The target is a DUF4911 domain-containing protein from Desulfobacterales, and the sequence shown may be one domain of it: MSTRKSYYRINRNQICFVRFILEAYEGIALMRTINAKKGIIEIMTAPGCENDVDEILHSLSQSIKMIPINGEQYNDE

The starting binder is a nanobody, numbered here sequentially from its first residue: QVQLVESGGGLVQAGGSLRLSCAASGSISRIAGGGWYRQAPGKQREVVATSVGDDIILYADSVKGRFTISRDNDKNTVDLQMNNLKPEDTADYYCRALIGLEYDDLESYWGQGTQVTVSS

Computed backbone of the complex, before any changes:
Amino acid sequence: MSTRKSYYRINRNQICFVRFILEAYEGIALMRTINAKKGIIEIMTAPGCENDVDEILHSLSQSIKMIPINGEQYNDE
Amino acid sequence: QVQLVESGGGLVQAGGSLRLSCAASGSISRIAGGGWYRQAPGKQREVVATSVGDDIILYADSVKGRFTISRDNDKNTVDLQMNNLKPEDTADYYCRALIGLEYDDLESYWGQGTQVTVSS
């Protein structure tokens, strides 16, 4: 099992809000800012925590526009 | 330097209410976000409620309809109104706030915690 990485474009002015929210879930999810000007973020999900993190992201998406994007070029394991 | 001071914790009977308040002091320009978190003995800390920006509010499923978070930028506070309290709400409650500083910097701070005990 490996860490899931997912990528979103969001309003750049809301990156700080998403970071603030996700920092409370340290241990199951982490956020990394890929491109601050374009509002591109990476969310890393711990193995086995995918359902919990998906519920958090669903709740966030009701208030913050989060556009899923293809992030293969940003995966630098 | 910024300080967060929590108040309002204590012992309450099941079904009762408490209001937790978290006051920010120091050289701050605004409270851009806030949240309340709790940790019961032997358990991981969990998010109770979060409020960021103008209208983004999230609640844990276990407290929806019973707890209300609010921010007041005139008083520099983040409050949690807790109604219909249950014994399983017993925990240490921690405030966290996203604070605007000089030069438009945003930094987050934690309070030291306040204990809530709900007796049956």

Every structure and every binding effect below is computed, not measured, and only experiments could confirm them.

The first trial makes two mutations in the nanobody, G34Y in CDR1 and V52I in CDR2. In the starting design, G34 only grazes the target's F20, while V52 lies against the target's F17 and F20. What happens when G34->Y and V52->I are made together?

The double mutant is inferior by the score, so the starting design remains the current lead. I52 keeps F17 and F20 and adds the target's I21, but Y34 does no more with F20 than glycine did, and S108 in CDR3 loses its contact with F20. A likely reason is crowding, since tyrosine is far larger than glycine. The trial cannot say which mutation does the harm.

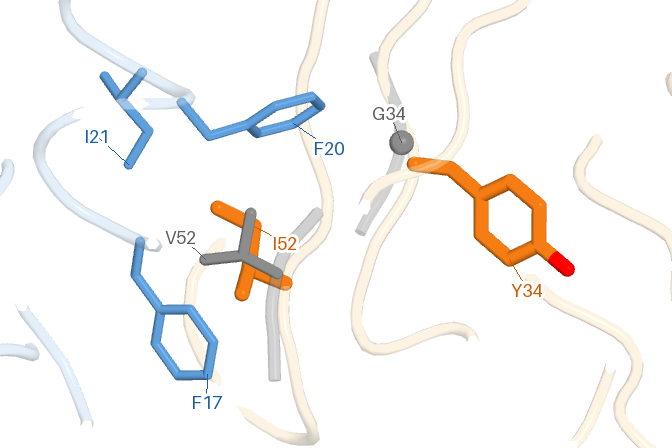
The mutations V52I and G34Y in close-up, with the old side chains gray, the new ones orange and the target's F17, F20 and I21 blue. Each close-up shows one of several predicted models, with close polar atoms joined by dashes; the text counts only contacts that most of the models share.

Next comes a single mutation in CDR2, T50->W. T50 is a small, partly polar residue that rests against the target's F20. Does a large aromatic ring serve better in its place?

Predicted affinity decreases by a large margin, and the current lead stays. The model gives no reliable placement for this variant, so there are no new contacts to interpret. The likeliest reading is one of size: tryptophan is much bulkier than threonine, and the space here may not accept it.

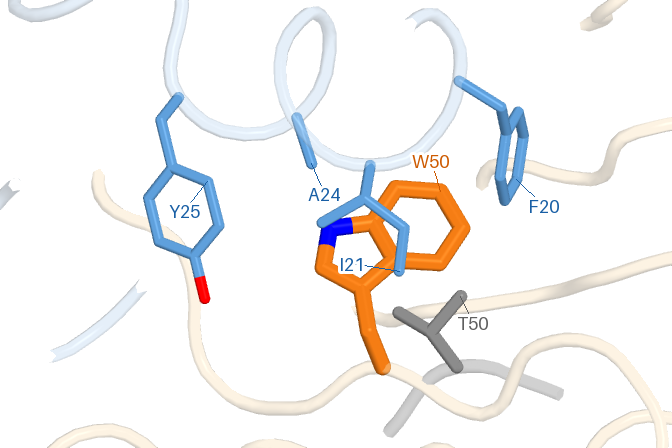
The mutation T50W in close-up, with the target's F20, I21, A24 and Y25.

The same position is tried with a different aromatic residue, T50->Y, alongside S108->T in CDR3. In the current lead, both T50 and S108 touch the target's F20. How does the pair fare?

It is computed to be strongly unfavorable, and the current lead is kept. T108 still meets F20, but Y50 contacts the target's I21 instead, and the neighboring L58 of the binder loses its own contact with I21. Perhaps the larger Y50 displaces L58 from that spot. Because S108T comes along, the loss cannot be assigned to T50Y alone.

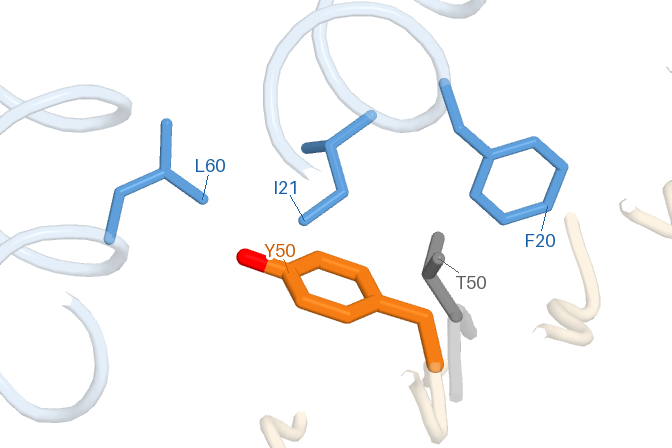
The mutation T50Y in close-up, with the target's F20, I21 and L60.

Now G53->E, also in CDR2. G53 has no side chain to offer and makes only marginal contact with the target's F17. What does a longer, negatively charged residue do here?

This mutation is predicted to strengthen binding, and the design carrying E53 becomes the current lead. E53 forms a hydrogen bond with the target's Q14 and lies against F17, while the binder's D55 gains a hydrogen bond to the target's S63. There are costs: T50 loses its contact with F20, and R96 loses its hydrogen bond to the backbone of F20. The gain probably comes from reach, since glutamate can touch what glycine cannot.

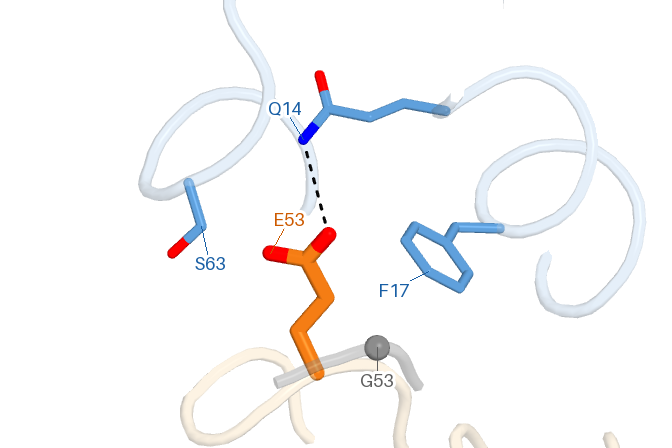
The mutation G53E in close-up, with the target's Q14, F17 and S63.

With E53 in place, two CDR1 residues change together, R30->K and G35->D. R30 has a slight contact with the target's F17, and G35 has a slight one with F20. Is the pair an improvement?

It is not: the modelled interaction gets weaker, and the E53 design remains the current lead. K30 has no lasting contact with the target, whereas D35 now presses on F20. T50 regains F20, and R96 regains its hydrogen bond to the F20 backbone, but D55 loses S63 and S108 loses F20. One possible reason is that D35 puts a bulkier, charged group where glycine left room beside an aromatic ring. The two mutations are not separated here.

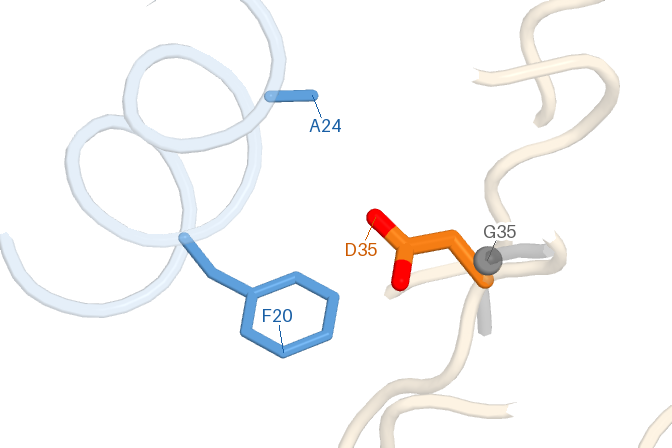
The mutation G35D in close-up, with the target's F20 and A24.

Position 35 is tested again, this time with a positive charge: G35->R, together with V52->H in CDR2. G35 still only skims F20, while V52 in the current lead lies against the target's F17, F20 and I21. The target's acidic E23 is nearby. Can R35 make use of it?

R35 does, yet the double mutant is far inferior by the score, and the current lead is unchanged. R35 forms a salt bridge with E23, a hydrogen bond to the backbone of F20, and contacts with F20, E23 and A24. H52 keeps all three of valine's neighbors. However, the whole binder shifts: Y37 loses A24, V47 loses Y25, and E53 loses its hydrogen bond to Q14. The bulk of arginine in glycine's place may force that shift, though H52 could contribute. New polar contacts do not guarantee a better interface.

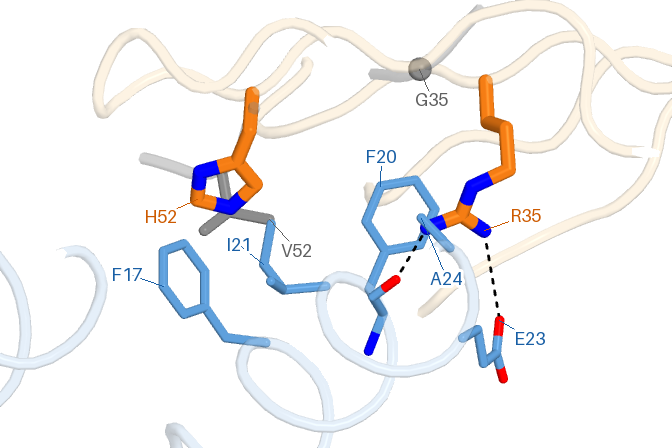
The mutations V52H and G35R in close-up, with the target's F17, F20, I21, E23 and A24.

A single CDR3 mutation follows, S108->I. S108 is a small polar residue in contact with the target's F20, which is itself nonpolar. Does a greasier side chain suit that partner better?

Predicted affinity falls sharply, so the current lead stands. I108 does keep its contact with F20, but two hydrogen bonds elsewhere disappear, E53 to Q14 and D55 to S63. A plausible explanation is size: the larger isoleucine may hold the binder slightly away from its earlier position, costing more than its nonpolar surface returns.

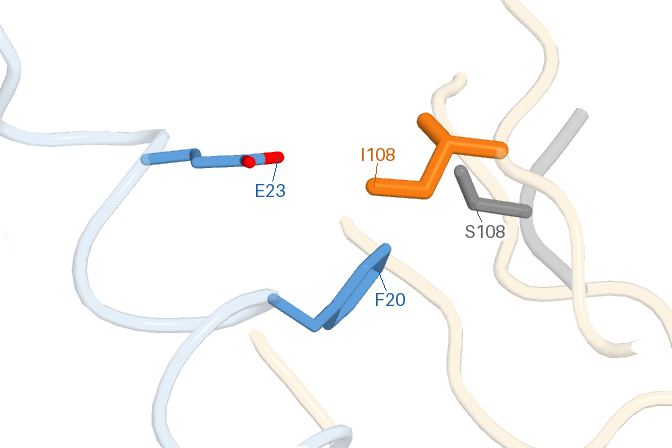
The mutation S108I in close-up, with the target's F20 and E23.

R30 in CDR1 is then changed by itself, R30->L. The arginine has only a marginal contact with the target's F17. What is lost, or won, by replacing its charge with a nonpolar side chain?

The mutation is computed to be unfavorable, and the current lead is retained. L30 makes no steady contact with the target, and no other contact is seen to change. Losing so slight a touch hardly accounts for the result, so the contacts leave it unexplained.

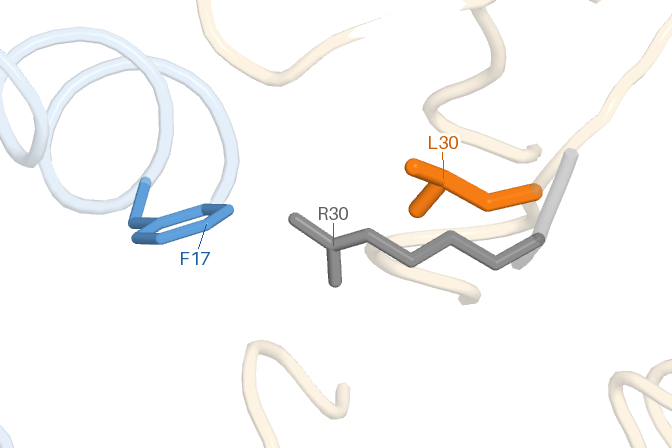
The mutation R30L in close-up, with the target's F17.

The next trial pairs two modest CDR1 mutations, A32->V and G35->S. A32 lies at the edge of the target's F17, and G35 at the edge of F20. Are such small additions tolerated?

The pair is predicted to weaken binding, and the current lead does not change. V32 does no more with F17 than alanine did. S35 now sits firmly against F20, but D55 loses its hydrogen bond to S63 and L58 loses the target's S59. Even serine is larger than glycine, so a tight fit at position 35 is a reasonable suspicion, although A32V is not ruled out as a cause.

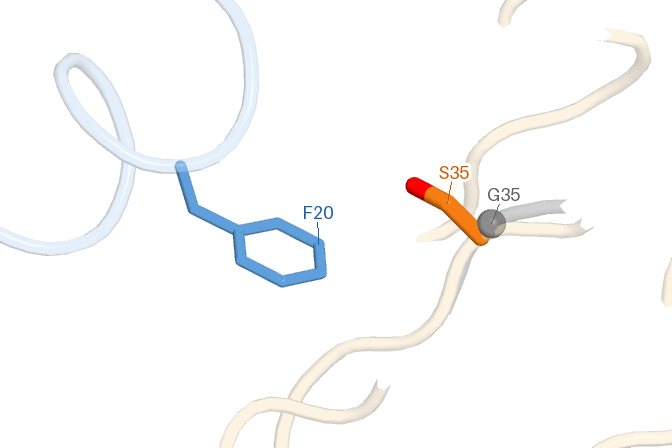
The mutation G35S in close-up, with the target's F20.

Two residues with clear roles now change at once: E53->L in CDR2 and R96->K in CDR3. E53 holds a hydrogen bond to the target's Q14 and touches F17. R96 rests on F20 and forms a salt bridge with E23. Is it wise to disturb both?

By the score the double mutant is superior, and it becomes the current lead, with L53 and K96. L53 gives up the hydrogen bond to Q14 but lies against both F17 and I64 of the target. K96 keeps the contact with F20 and the salt bridge with E23, while S108 loses F20. The likely benefit is a nonpolar side chain meeting nonpolar neighbors at position 53. The trial by itself does not show how the gain divides between the two mutations.

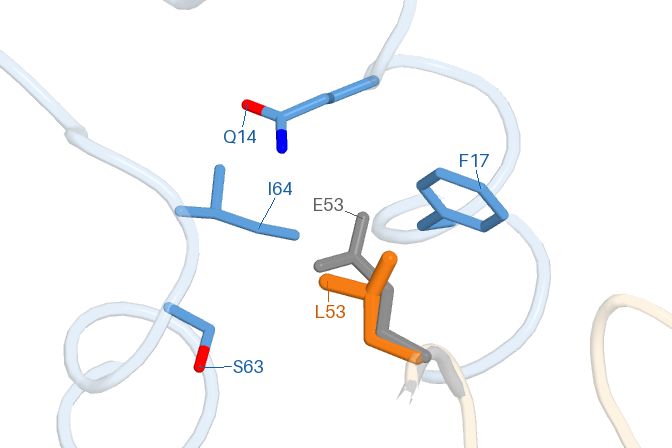
The mutation E53L in close-up, with the target's Q14, F17, S63 and I64.

In this new lead, I56 of CDR2 touches the target's L60, S63 and I64. The mutation I56->V shortens it slightly while keeping it nonpolar. Does the trimmed side chain matter?

Hardly at all: the predicted binding is about the same, and the current lead is kept. V56 retains L60 but no longer reaches S63 or I64. Since both residues are nonpolar and close in size, the contact with L60 may be enough to preserve most of what this position provides.

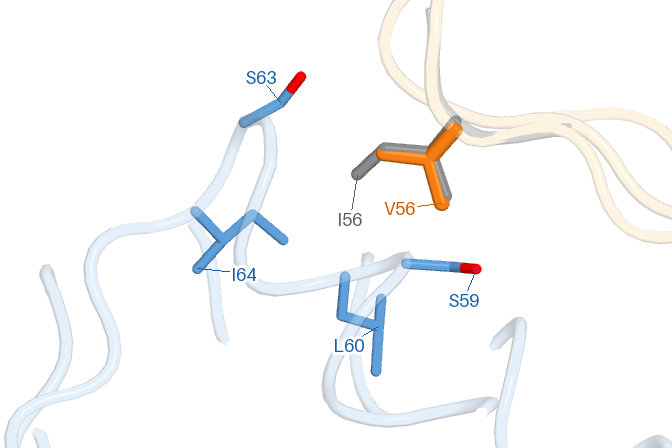
The mutation I56V in close-up, with the target's S59, L60, S63 and I64.

Two CDR1 glycines are replaced together, G33->P and G35->A. Both have only faint contact with the target's F20. Would small nonpolar residues use that surface better?

They touch more, yet the modelled interaction gets much weaker, and the current lead remains. P33 meets F17 and F20, A35 meets F20, T50 regains F20, and Y103 in CDR3 reaches the target's N13 and F17. The one listed loss is L58's contact with S59. The contact tally therefore does not explain the drop. Proline stiffens the chain where glycine leaves it flexible, which may be part of the answer, but the two mutations are not tested apart.

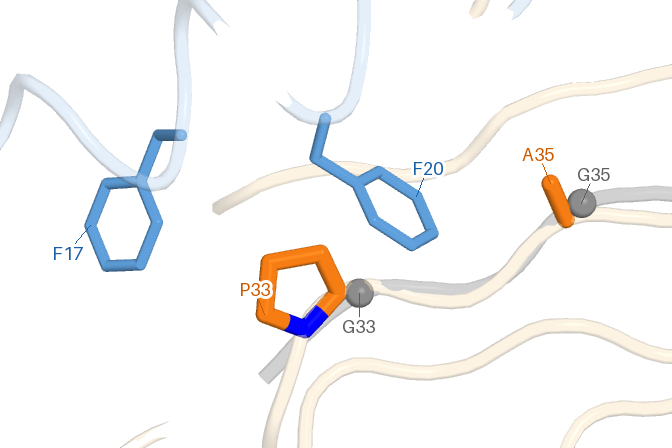
The mutations G33P and G35A in close-up, with the target's F17 and F20.

L58, in CDR2, lies against the target's I21, Y25 and S59. The mutation L58->K keeps a long side chain but ends it in a positive charge. Is length enough?

No: predicted affinity decreases greatly, and the current lead holds. K58 loses all three of leucine's neighbors and touches the target's I56 instead. The probable reason is polarity, because a charged group is a poor match for a largely nonpolar setting.

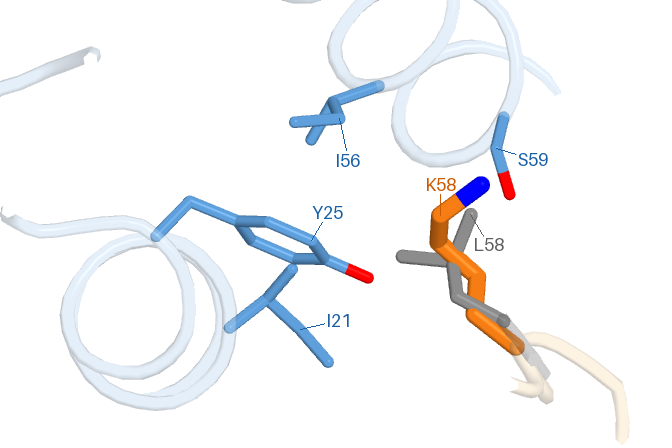
The mutation L58K in close-up, with the target's I21, Y25, I56 and S59.

The mutation K96->R returns arginine to CDR3 while leaving L53 in place. K96 touches the target's F20 and forms a salt bridge with E23. Which of the two basic residues is preferred?

Neither, to any clear degree. The variant scores level with the current lead, which is kept. R96 maintains the salt bridge and F20, adds contact with the rest of E23, and S108 regains F20. Both residues carry the positive charge that suits acidic E23. The result also suggests that the previous improvement came mostly from E53L, since restoring arginine changes so little.

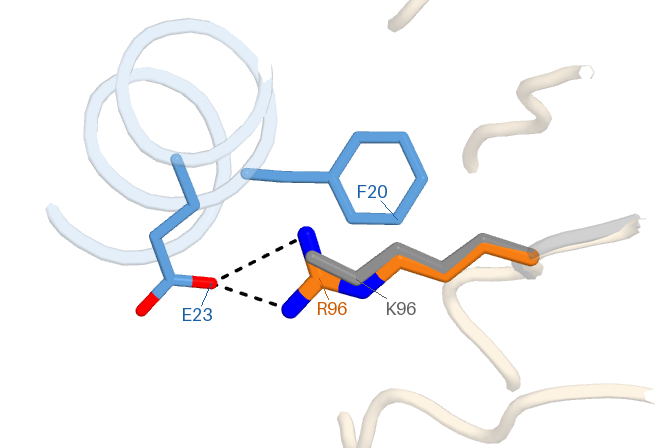
The mutation K96R in close-up, with the target's F20 and E23.

Position 35 now changes alone, G35->V. The glycine barely reaches F20. With no second mutation to confuse matters, what does a branched nonpolar side chain do?

It is computed to be highly unfavorable, and the current lead is unchanged. V35 lies against F20 and A24, Y37 gains a hydrogen bond to the backbone of A24, and T50 gains one to Y25. In exchange, the salt bridge between K96 and E23 is lost. Valine's added bulk probably disturbs the fit, and its extra contacts do not compensate.

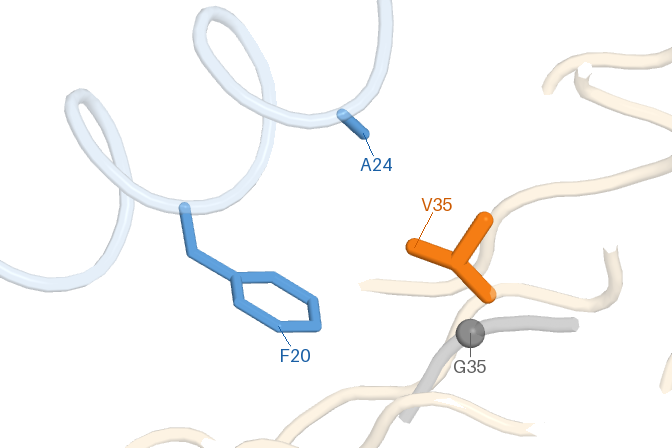
The mutation G35V in close-up, with the target's F20 and A24.

Two neighbors in CDR3 change next, K96->I and A97->L. K96 supplies the salt bridge to E23 and touches F20, while A97 only brushes F20. Can nonpolar bulk replace the charge?

The pair is predicted to weaken binding severely, and the current lead stays. The model does not settle on a trustworthy placement, so the new contacts cannot be read. Loss of the positive charge facing E23 is a likely contributor, but the larger L97 may matter too.

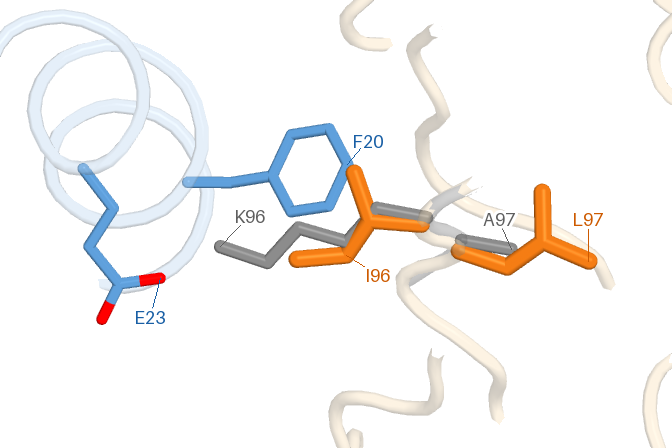
The mutations K96I and A97L in close-up, with the variant laid onto the earlier design's pose and the target's F20 and E23 shown.

The last trial returns to CDR2 with T50->W and L58->F. In the current lead, T50 has slight contact with the target's I21 and Y25, and L58 lies against I21, Y25 and S59. Can two aromatic rings share this area?

The double mutant is far inferior by the score, and the current lead is retained. W50 contacts I21 and Y25 and forms a hydrogen bond with Y25, but F58 keeps only a faint touch on Y25. The larger rings may compete for limited space, leaving position 58 without its former support. The separate effect of L58F remains unknown.

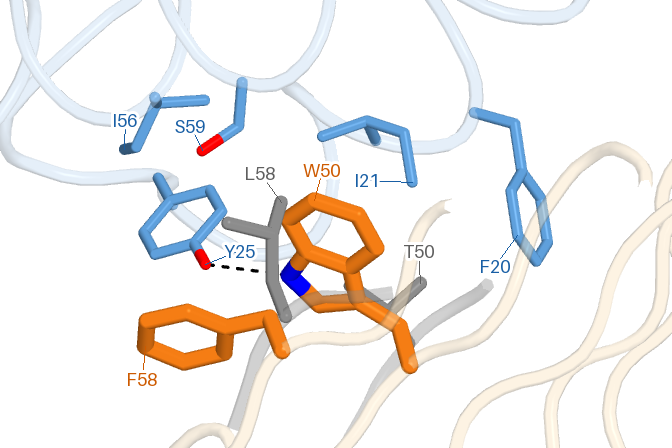
The mutations T50W and L58F in close-up, with the target's F20, I21, Y25, I56 and S59.

The best design overall is therefore the one with L53 and K96, which is predicted to bind far better than the starting design: QVQLVESGGGLVQAGGSLRLSCAASGSISRIAGGGWYRQAPGKQREVVATSVLDDIILYADSVKGRFTISRDNDKNTVDLQMNNLKPEDTADYYCKALIGLEYDDLESYWGQGTQVTVSS

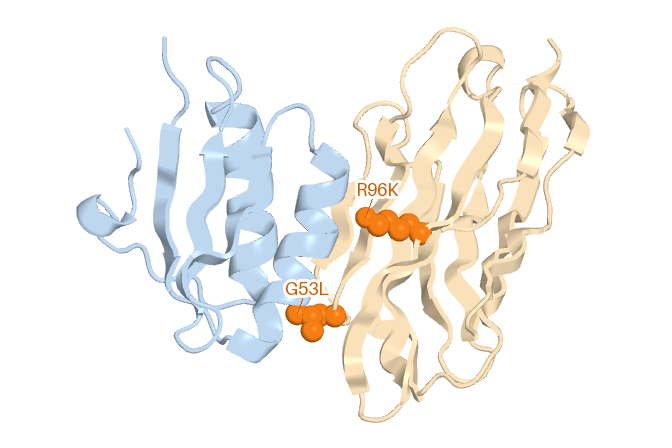
The whole final complex, with the target pale blue, the binder pale orange and the side chains that differ from the start shown as orange spheres.

What does this target want from a binder? The predictions favor a mostly nonpolar surface against F17, F20, I21, A24, Y25 and I64, with a positive charge placed to meet E23. Position 53 offers the clearest gain: glutamate improves on glycine, and leucine appears to improve on glutamate. Position 58 favors leucine over lysine, and position 56 accepts isoleucine or valine. At 96, lysine and arginine perform alike, so a basic residue is the sensible choice. V52, L98 and L106 add nonpolar contacts, Y37 and V47 cover A24, and D55 bonds to S63. Of these, only V52 is varied, and always with a partner, so their individual worth is less certain.

The predictions also advise restraint. Keep G35, where every replacement tried comes out worse, with valine the one tested alone. Keep T50 rather than tryptophan, and S108 rather than isoleucine. R30 is best left alone, though the contacts do not show why. Above all, a new contact is not a gain in itself: it helps only if the rest of the interface can stay in place.